# Side-chain replacements in a nanobody against RNA methyltransferase At5g10620

Target, RNA methyltransferase At5g10620: MIISLSFNPFNTKTPTHPGRKCKYSGQAVRALPLRILTVGRRRSRGVQLLVEEYKDKLKHYCTVDDIQIRSNPKNSCDVKAQVEREDMAVMQHIRSEDWVVMLDEHGSDIESKQMAELLGDAGETGSSRLLFCIGGPYGHGPQLRDRANVTIRLSSLVLNHQIALIVLLEQLYRAWTILKGQNYHH

Starting nanobody (both chains numbered sequentially): EVQLVESGGGVVQPGRSLRLSCAASGFTISSNAIHWVRQAPGKGLEWIGNINGYGFPVYNPSLKSLVTISRDDSTNTLYLQMNSLRAEDTAIYYCAKSRNPYLWFGRLGLLEYWGKGTLVTVSS

Structure prediction before any mutation:
């Protein structure tokens, strides 16, 4: 008995395609543009060089838009006010149709295979852009937390925010090589 | 056989909360992408969110402030907690299963198994 078939409430018959795996069976994966938002101090020269190297690797798969939002603490050092200002600045770079992944130390652990599934599925949604947010030293503000579609953690280890960016870029590159069935390249 | 049965609908006053349940049978809910979808009178389908086979809850951002999706693996049941309900939240609420257990996003055309739905009416 297949009750779910007889109870499709929209009177639509979903066609069943032959049992093919579209995203891992040689069919094209549609790449959404990626935006990466980081909040923090000026990147060290070494970090920026690595960022550019990974962006060059990623450009063969998708466009990557890298937005830096500077932390600018006032002398009075009100942490709440700083987080709120950073939060407002982050929100100016987010559009209503963005799929927003918030990176947070308390997020769900994500593995490389799961990151690949996320990227592949994004291409199947018709959405316009996939967006990753790395917060400043005091974490994300409430607007971004409310806006995020999903919250992830890249490592059980505590990562400096600039190192977290490099880890994210490495994982995005690896995810694309998984999706395309390519060997990972050093 | 795959079955999804929604419950917990009814008439509620504006500003109140309501929790819907989706009892699943014929498969293990913890290994699947299970979605909440709603349809207001005279409107199209609106995806609310899901929990996928990895256990990640994913939300439609236009509804995220209103809802929380959770599951109880021991009872094979998915929940939709709705808060601060408004008249515009009046709809039939469905749970649905994707063939792809790892689906991260709301893609209505991939939802193959649907429940009958439960009606929520927000009215004074």

All structures and outcomes here come from computational prediction, and none is measured in an experiment.

## Mutant 1: phenylalanine in place of Trp104

In the starting design, the first baseline, Trp104 of CDR3 lies against target Ile110, Gln114, Glu117, Leu118 and Asp121, and its backbone hydrogen-bonds to that aspartate. With phenylalanine here, the mutant is predicted to be a much weaker binder. No reliable pose emerges. The smaller ring may cover too little of this patch, at least with the rest of the nanobody as it stands.

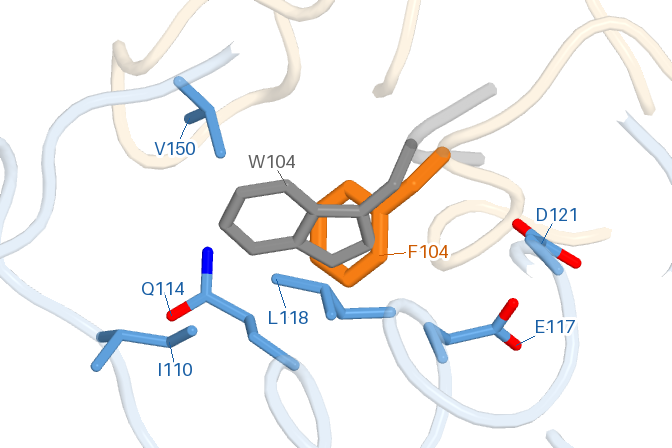
Phenylalanine (orange) in place of Trp104 (gray), with target residues including Ile110, Glu117, Leu118 and Asp121 in blue. Only one of the repeated predictions is pictured each time, with dashes for its possible hydrogen bonds; the text counts only contacts that most of the models share.

## Mutant 2: isoleucine in place of Phe105

Phe105, also in CDR3, sits among target Trp99, Leu118, Asp121, Ala122 and Thr125. Against the baseline, isoleucine is predicted to leave the nanobody a far poorer binder. The complex is too uncertain to assign contacts. Isoleucine is still hydrophobic, so its shorter, beta-branched shape is the likely difficulty.

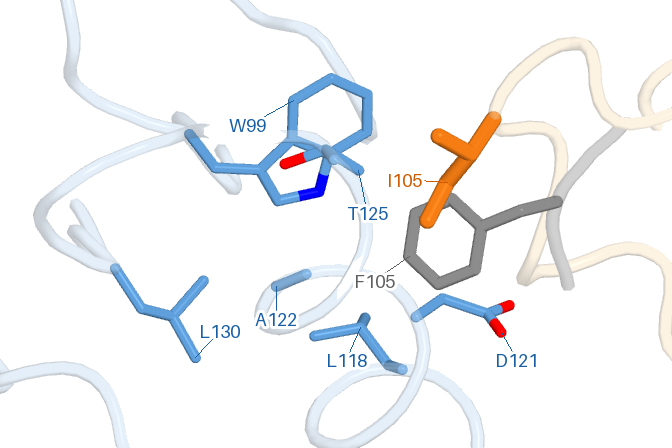
Isoleucine in place of Phe105, with target Trp99, Leu118, Ala122 and Thr125.

## Mutant 3: aspartate in place of Tyr59

Tyr59 of CDR2 only grazes target Asn149. Incorporating aspartate is expected to reduce affinity sharply. The nanobody no longer has a well-defined placement, and the faint original contact does not explain so large an effect.

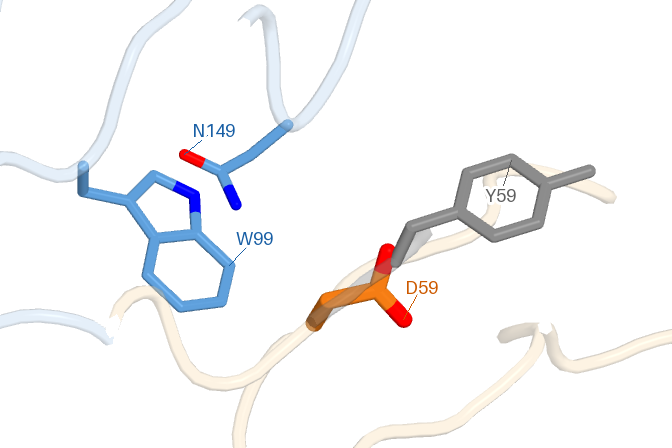
Aspartate in place of Tyr59, with target Trp99 and Asn149.

## Mutant 4: phenylalanine in place of Tyr102

Tyr102 of CDR3 rests on Glu117 in a target helix, and phenylalanine removes only its hydroxyl. Due to this replacement, the modelled interaction is undermined. No dependable pose results. The hydroxyl may suit the polar surroundings of the glutamate, although the baseline shows no hydrogen bond between them.

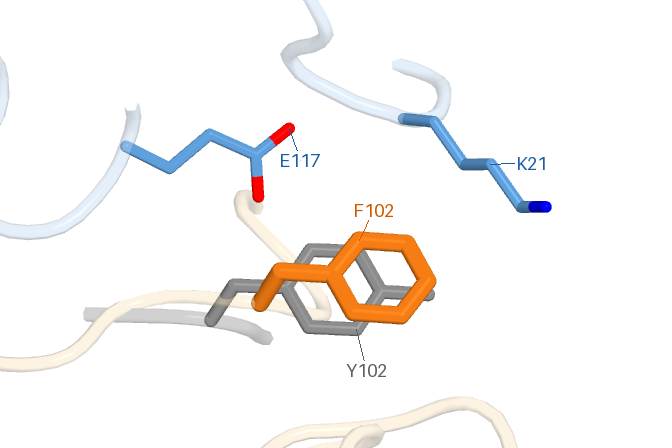
Phenylalanine in place of Tyr102, with target Lys21 and Glu117.

## Mutant 5: valine in place of Phe56

Phe56 of CDR2 covers target loop residues Ser108, Asp109 and Ile110, along with strand residue Ile152. For valine, the predicted binding verdict is strongly unfavorable. The mutant cannot be placed with confidence. Valine is probably too short to span loop and strand as the ring does.

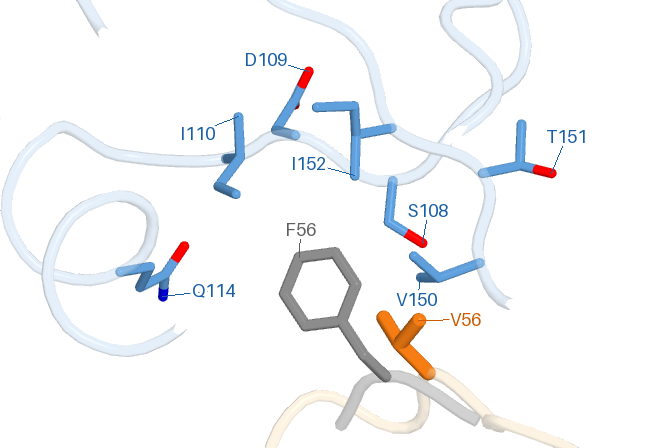
Valine in place of Phe56, laid onto the earlier design's pose, with target Ser108, Asp109, Ile110 and Ile152.

## Mutant 6: leucine in place of Pro57

Pro57 of CDR2 makes only marginal contact with target Asn149 and Val150. As a variant of the baseline, the leucine mutant is predicted to be a much stronger binder. Leucine touches the same residues just as lightly, so its own contacts do not explain the gain. The pose shifts, however, and releasing proline's backbone constraint may let CDR2 settle differently. Leu57 is carried forward in the new baseline.

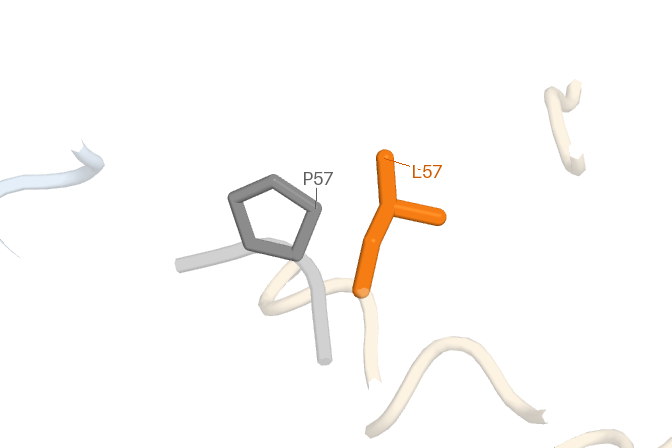
Leucine in place of Pro57, with no target residue close enough to be drawn.

## Mutant 7: methionine in place of Ile34, lysine in place of Leu57

Ile34 of CDR1 has no persistent contact with the target, while Leu57 brushes target Asn149 and Val150. Against the baseline, methionine and lysine together are predicted to leave the nanobody a poorer binder. The pose moves, but Met34 gains no steady contact and Lys57 remains peripheral. The contacts offer no explanation, and the loss cannot be assigned to either replacement alone. Neither is kept.

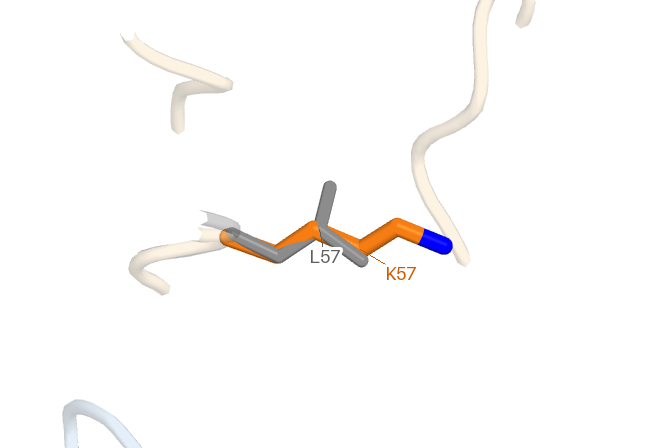
Lysine in place of Leu57, with the old binder laid onto the new pose and no target residue near enough to draw.

## Mutant 8: arginine in place of Phe105

In the current baseline, Phe105 contacts target Trp99, Asp121, Ala122 and Thr125. Incorporating arginine is expected to reduce affinity greatly. No credible pose remains. Despite the nearby aspartate, this site appears to need nonpolar packing that a flexible, charged side chain supplies poorly.

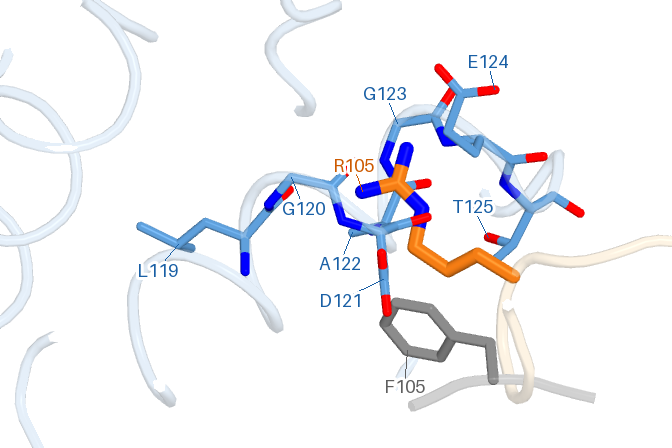
Arginine in place of Phe105, laid onto the earlier design's pose, with target Asp121, Ala122, Glu124 and Thr125.

## Mutant 9: tyrosine in place of Leu57

Leu57, at the fringe of target Asn149 and Val150, now becomes a larger, aromatic residue. Due to the tyrosine, the computed interaction is undermined. The pose changes while the same glancing contacts persist, so they do not account for the result. Position 57 may act through loop shape, with the choice of side chain mattering beyond the removal of proline. Leucine stays.

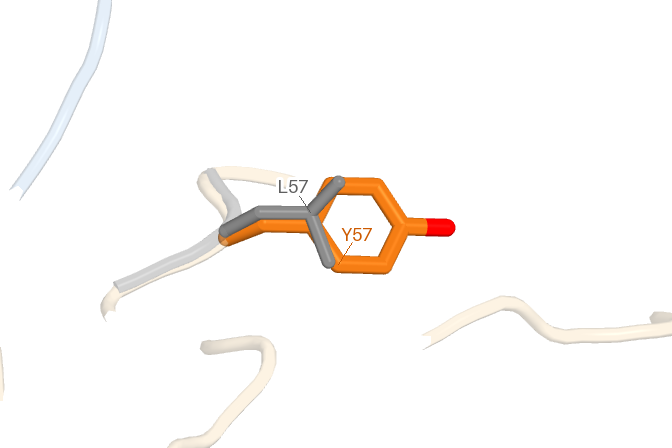
Tyrosine in place of Leu57, with the old binder laid onto the new pose and no target residue within drawing range.

## Mutant 10: threonine in place of Val58, proline in place of Leu103

Val58 of CDR2 leans on target Trp99 and Val150, and Leu103 of CDR3 skims target Lys23 and Asp121. For threonine and proline together, the predicted binding verdict is strongly unfavorable. The arrangement of the complex becomes uncertain. Proline could distort the backbone that presents the nanobody's Trp104 and Phe105, but this mutant does not separate the two replacements. The baseline is unchanged.

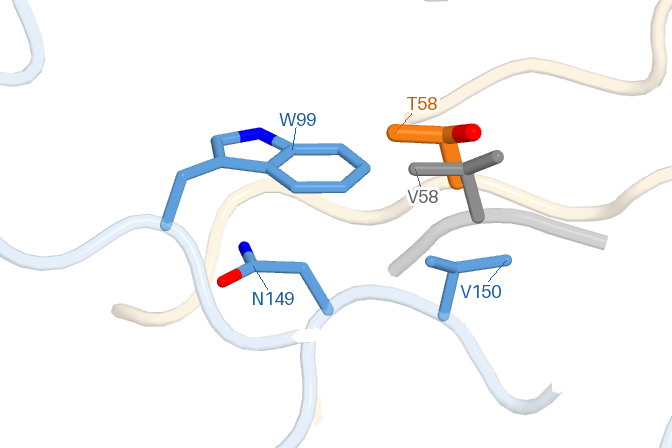
Threonine in place of Val58, with target Trp99, Asn149 and Val150.

## Mutant 11: leucine in place of Phe105

This replacement exchanges the ring that meets target Trp99, Asp121, Ala122 and Thr125 for an aliphatic side chain. The leucine mutant is predicted to be a weaker binder than the baseline. Leu105 reaches the same residues, and the penalty is milder than those for isoleucine and arginine. Leucine probably mimics phenylalanine's shape and greasiness better than they do, yet lacks its broad, flat face. Phe105 is retained.

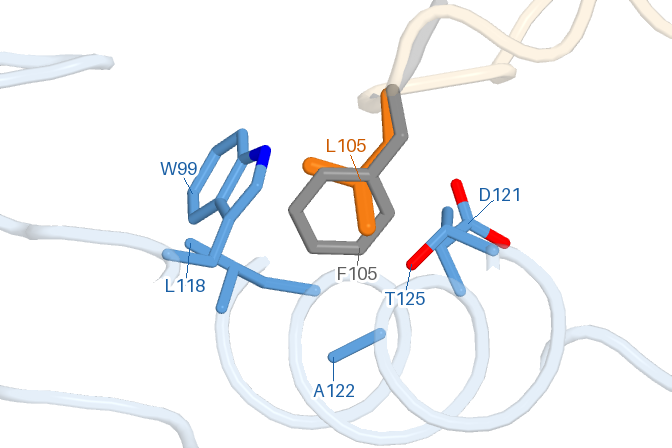
Leucine in place of Phe105, with target Trp99, Asp121, Ala122 and Thr125.

## Mutant 12: threonine in place of Val58, phenylalanine in place of Trp104

Val58 contacts target Trp99 and Val150, while Trp104 spans target Ile110, Gln114, Glu117, Leu118 and Asp121. Against the baseline, the paired replacements are predicted to leave the nanobody a better binder, and both are carried forward.

In a shifted pose, Thr58 lies against target Asn149. Phe104 keeps the packing with target Glu117 and Leu118 and the hydrogen bond from its backbone to Asp121. Elsewhere, Phe56 gains contact with target Gln114, Leu103 with target Asp121, and Phe105 with target Leu118, while framework Pro61 leaves target Asn149.

The smaller ring may let its neighbours approach the helix, and polar threonine may suit the asparagine. Neither can be credited alone. Because Phe104 by itself is strongly disfavored in the starting design, its effect seems to depend on Leu57, Thr58 or both.

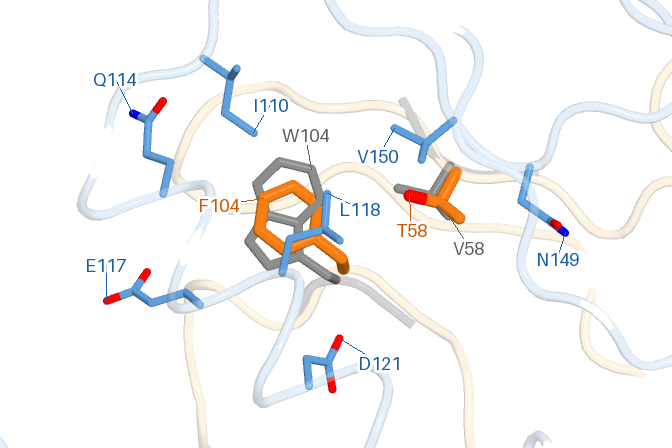
Phenylalanine in place of Trp104 and threonine in place of Val58, with target Glu117, Leu118, Asp121, Asn149 and Val150.

## Mutant 13: valine in place of Phe56

Phe56 now touches target Gln114 as well as Ser108, Asp109, Ile110 and Ile152. Incorporating valine into this baseline is expected to reduce affinity steeply. Val56 reaches only target Ser108. As the pose shifts, Phe104 gains packing against target Asp121, but the backbone of Phe105 loses its hydrogen bond to that residue. A large loss in both backgrounds suggests that position 56 needs the ring's reach, and Phe56 stays.

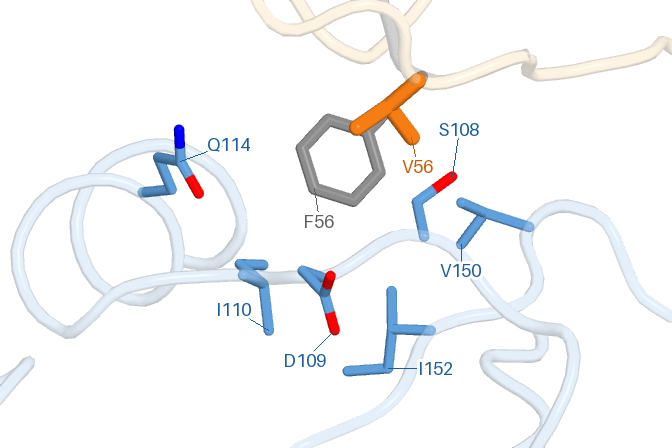
Valine in place of Phe56, with target Ser108, Asp109, Ile110, Gln114 and Ile152.

## Mutant 14: arginine in place of Leu103

Leu103 of CDR3 lies against target Asp121. Due to arginine at this position, the modelled interaction is reinforced. Arg103 preserves that contact and adds salt bridges to target Asp121 and Glu124, about a helical turn apart. The pose adjusts, bringing Thr58 onto target Val150, Lys64 onto target Asp146 and the nanobody's Leu110 onto target Glu124. Charge complementarity with this acidic patch is the likely benefit. This mutant becomes the baseline.

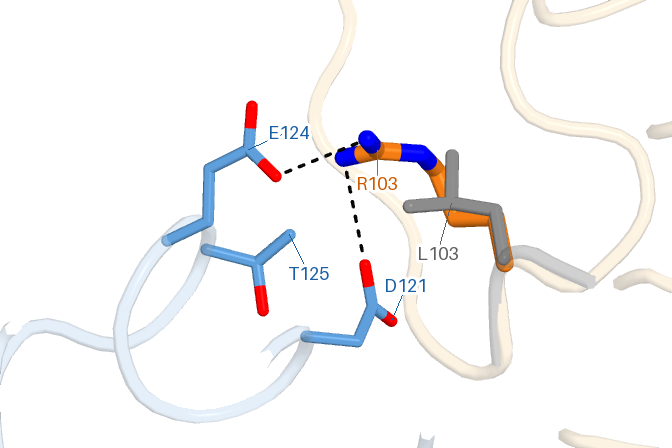
Arginine in place of Leu103, with target Asp121, Glu124 and Thr125.

## Mutant 15: glycine in place of Arg103

Arg103 pairs with target Asp121 and Glu124. For glycine, the predicted binding verdict is unfavorable. Gly103 forms no salt bridges and scarcely reaches the aspartate. In the altered pose, Thr58 trades target Asn149 for Trp99, Pro61 regains target Asn149, and the nanobody's Leu110 loses target Glu124. The missing charge pairing probably explains the decline, perhaps with added loop flexibility. Arg103 is retained.

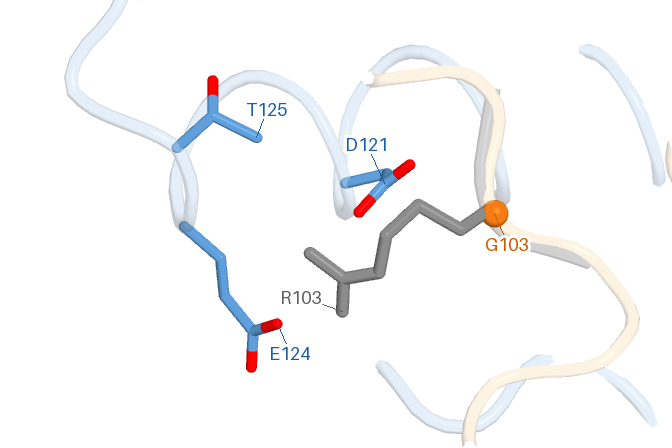
Glycine in place of Arg103, with target Asp121, Glu124 and Thr125.

## Leu57, Thr58, Arg103 and Phe104 together

The best design overall is mutant 14: EVQLVESGGGVVQPGRSLRLSCAASGFTISSNAIHWVRQAPGKGLEWIGNINGYGFLTYNPSLKSLVTISRDDSTNTLYLQMNSLRAEDTAIYYCAKSRNPYRFFGRLGLLEYWGKGTLVTVSS

It is predicted to bind far better than the starting nanobody, and its interface is modelled with confidence.

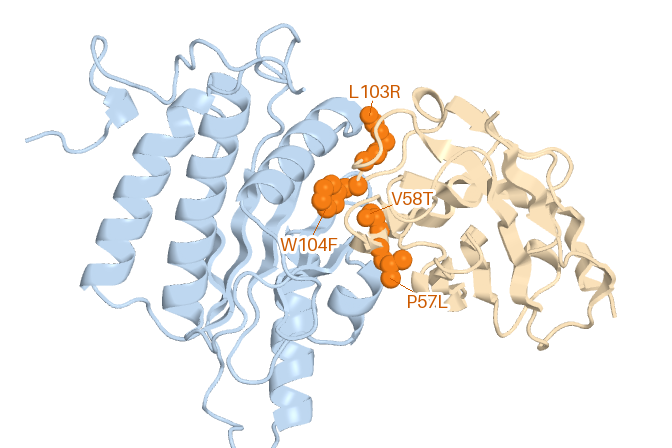
The whole final complex, with the target pale blue, the nanobody pale orange and its changed side chains, Leu57, Thr58, Arg103 and Phe104, as orange spheres.

The predictions favor an interface carried by aromatic side chains: nanobody Phe56 across the target's Ser108 to Ile110 loop and Ile152, Phe105 between target Trp99 and the helix bearing Ala122, and Tyr102, with its hydroxyl, at target Glu117. They also favor a long, positive side chain at position 103, facing target Asp121 and Glu124. Leucine is the preferred residue of those tried at position 57, despite little direct contact. Phenylalanine at 104 is favored only in the company of Leu57 and Thr58.

The same predictions argue against shrinking Phe56, putting aliphatic or charged residues in place of Phe105, removing the Arg103 side chain, or introducing aspartate at position 59 or tyrosine at 57. Proline at 103, lysine at 57 and methionine at 34 are also suspect, though each appears only alongside another replacement.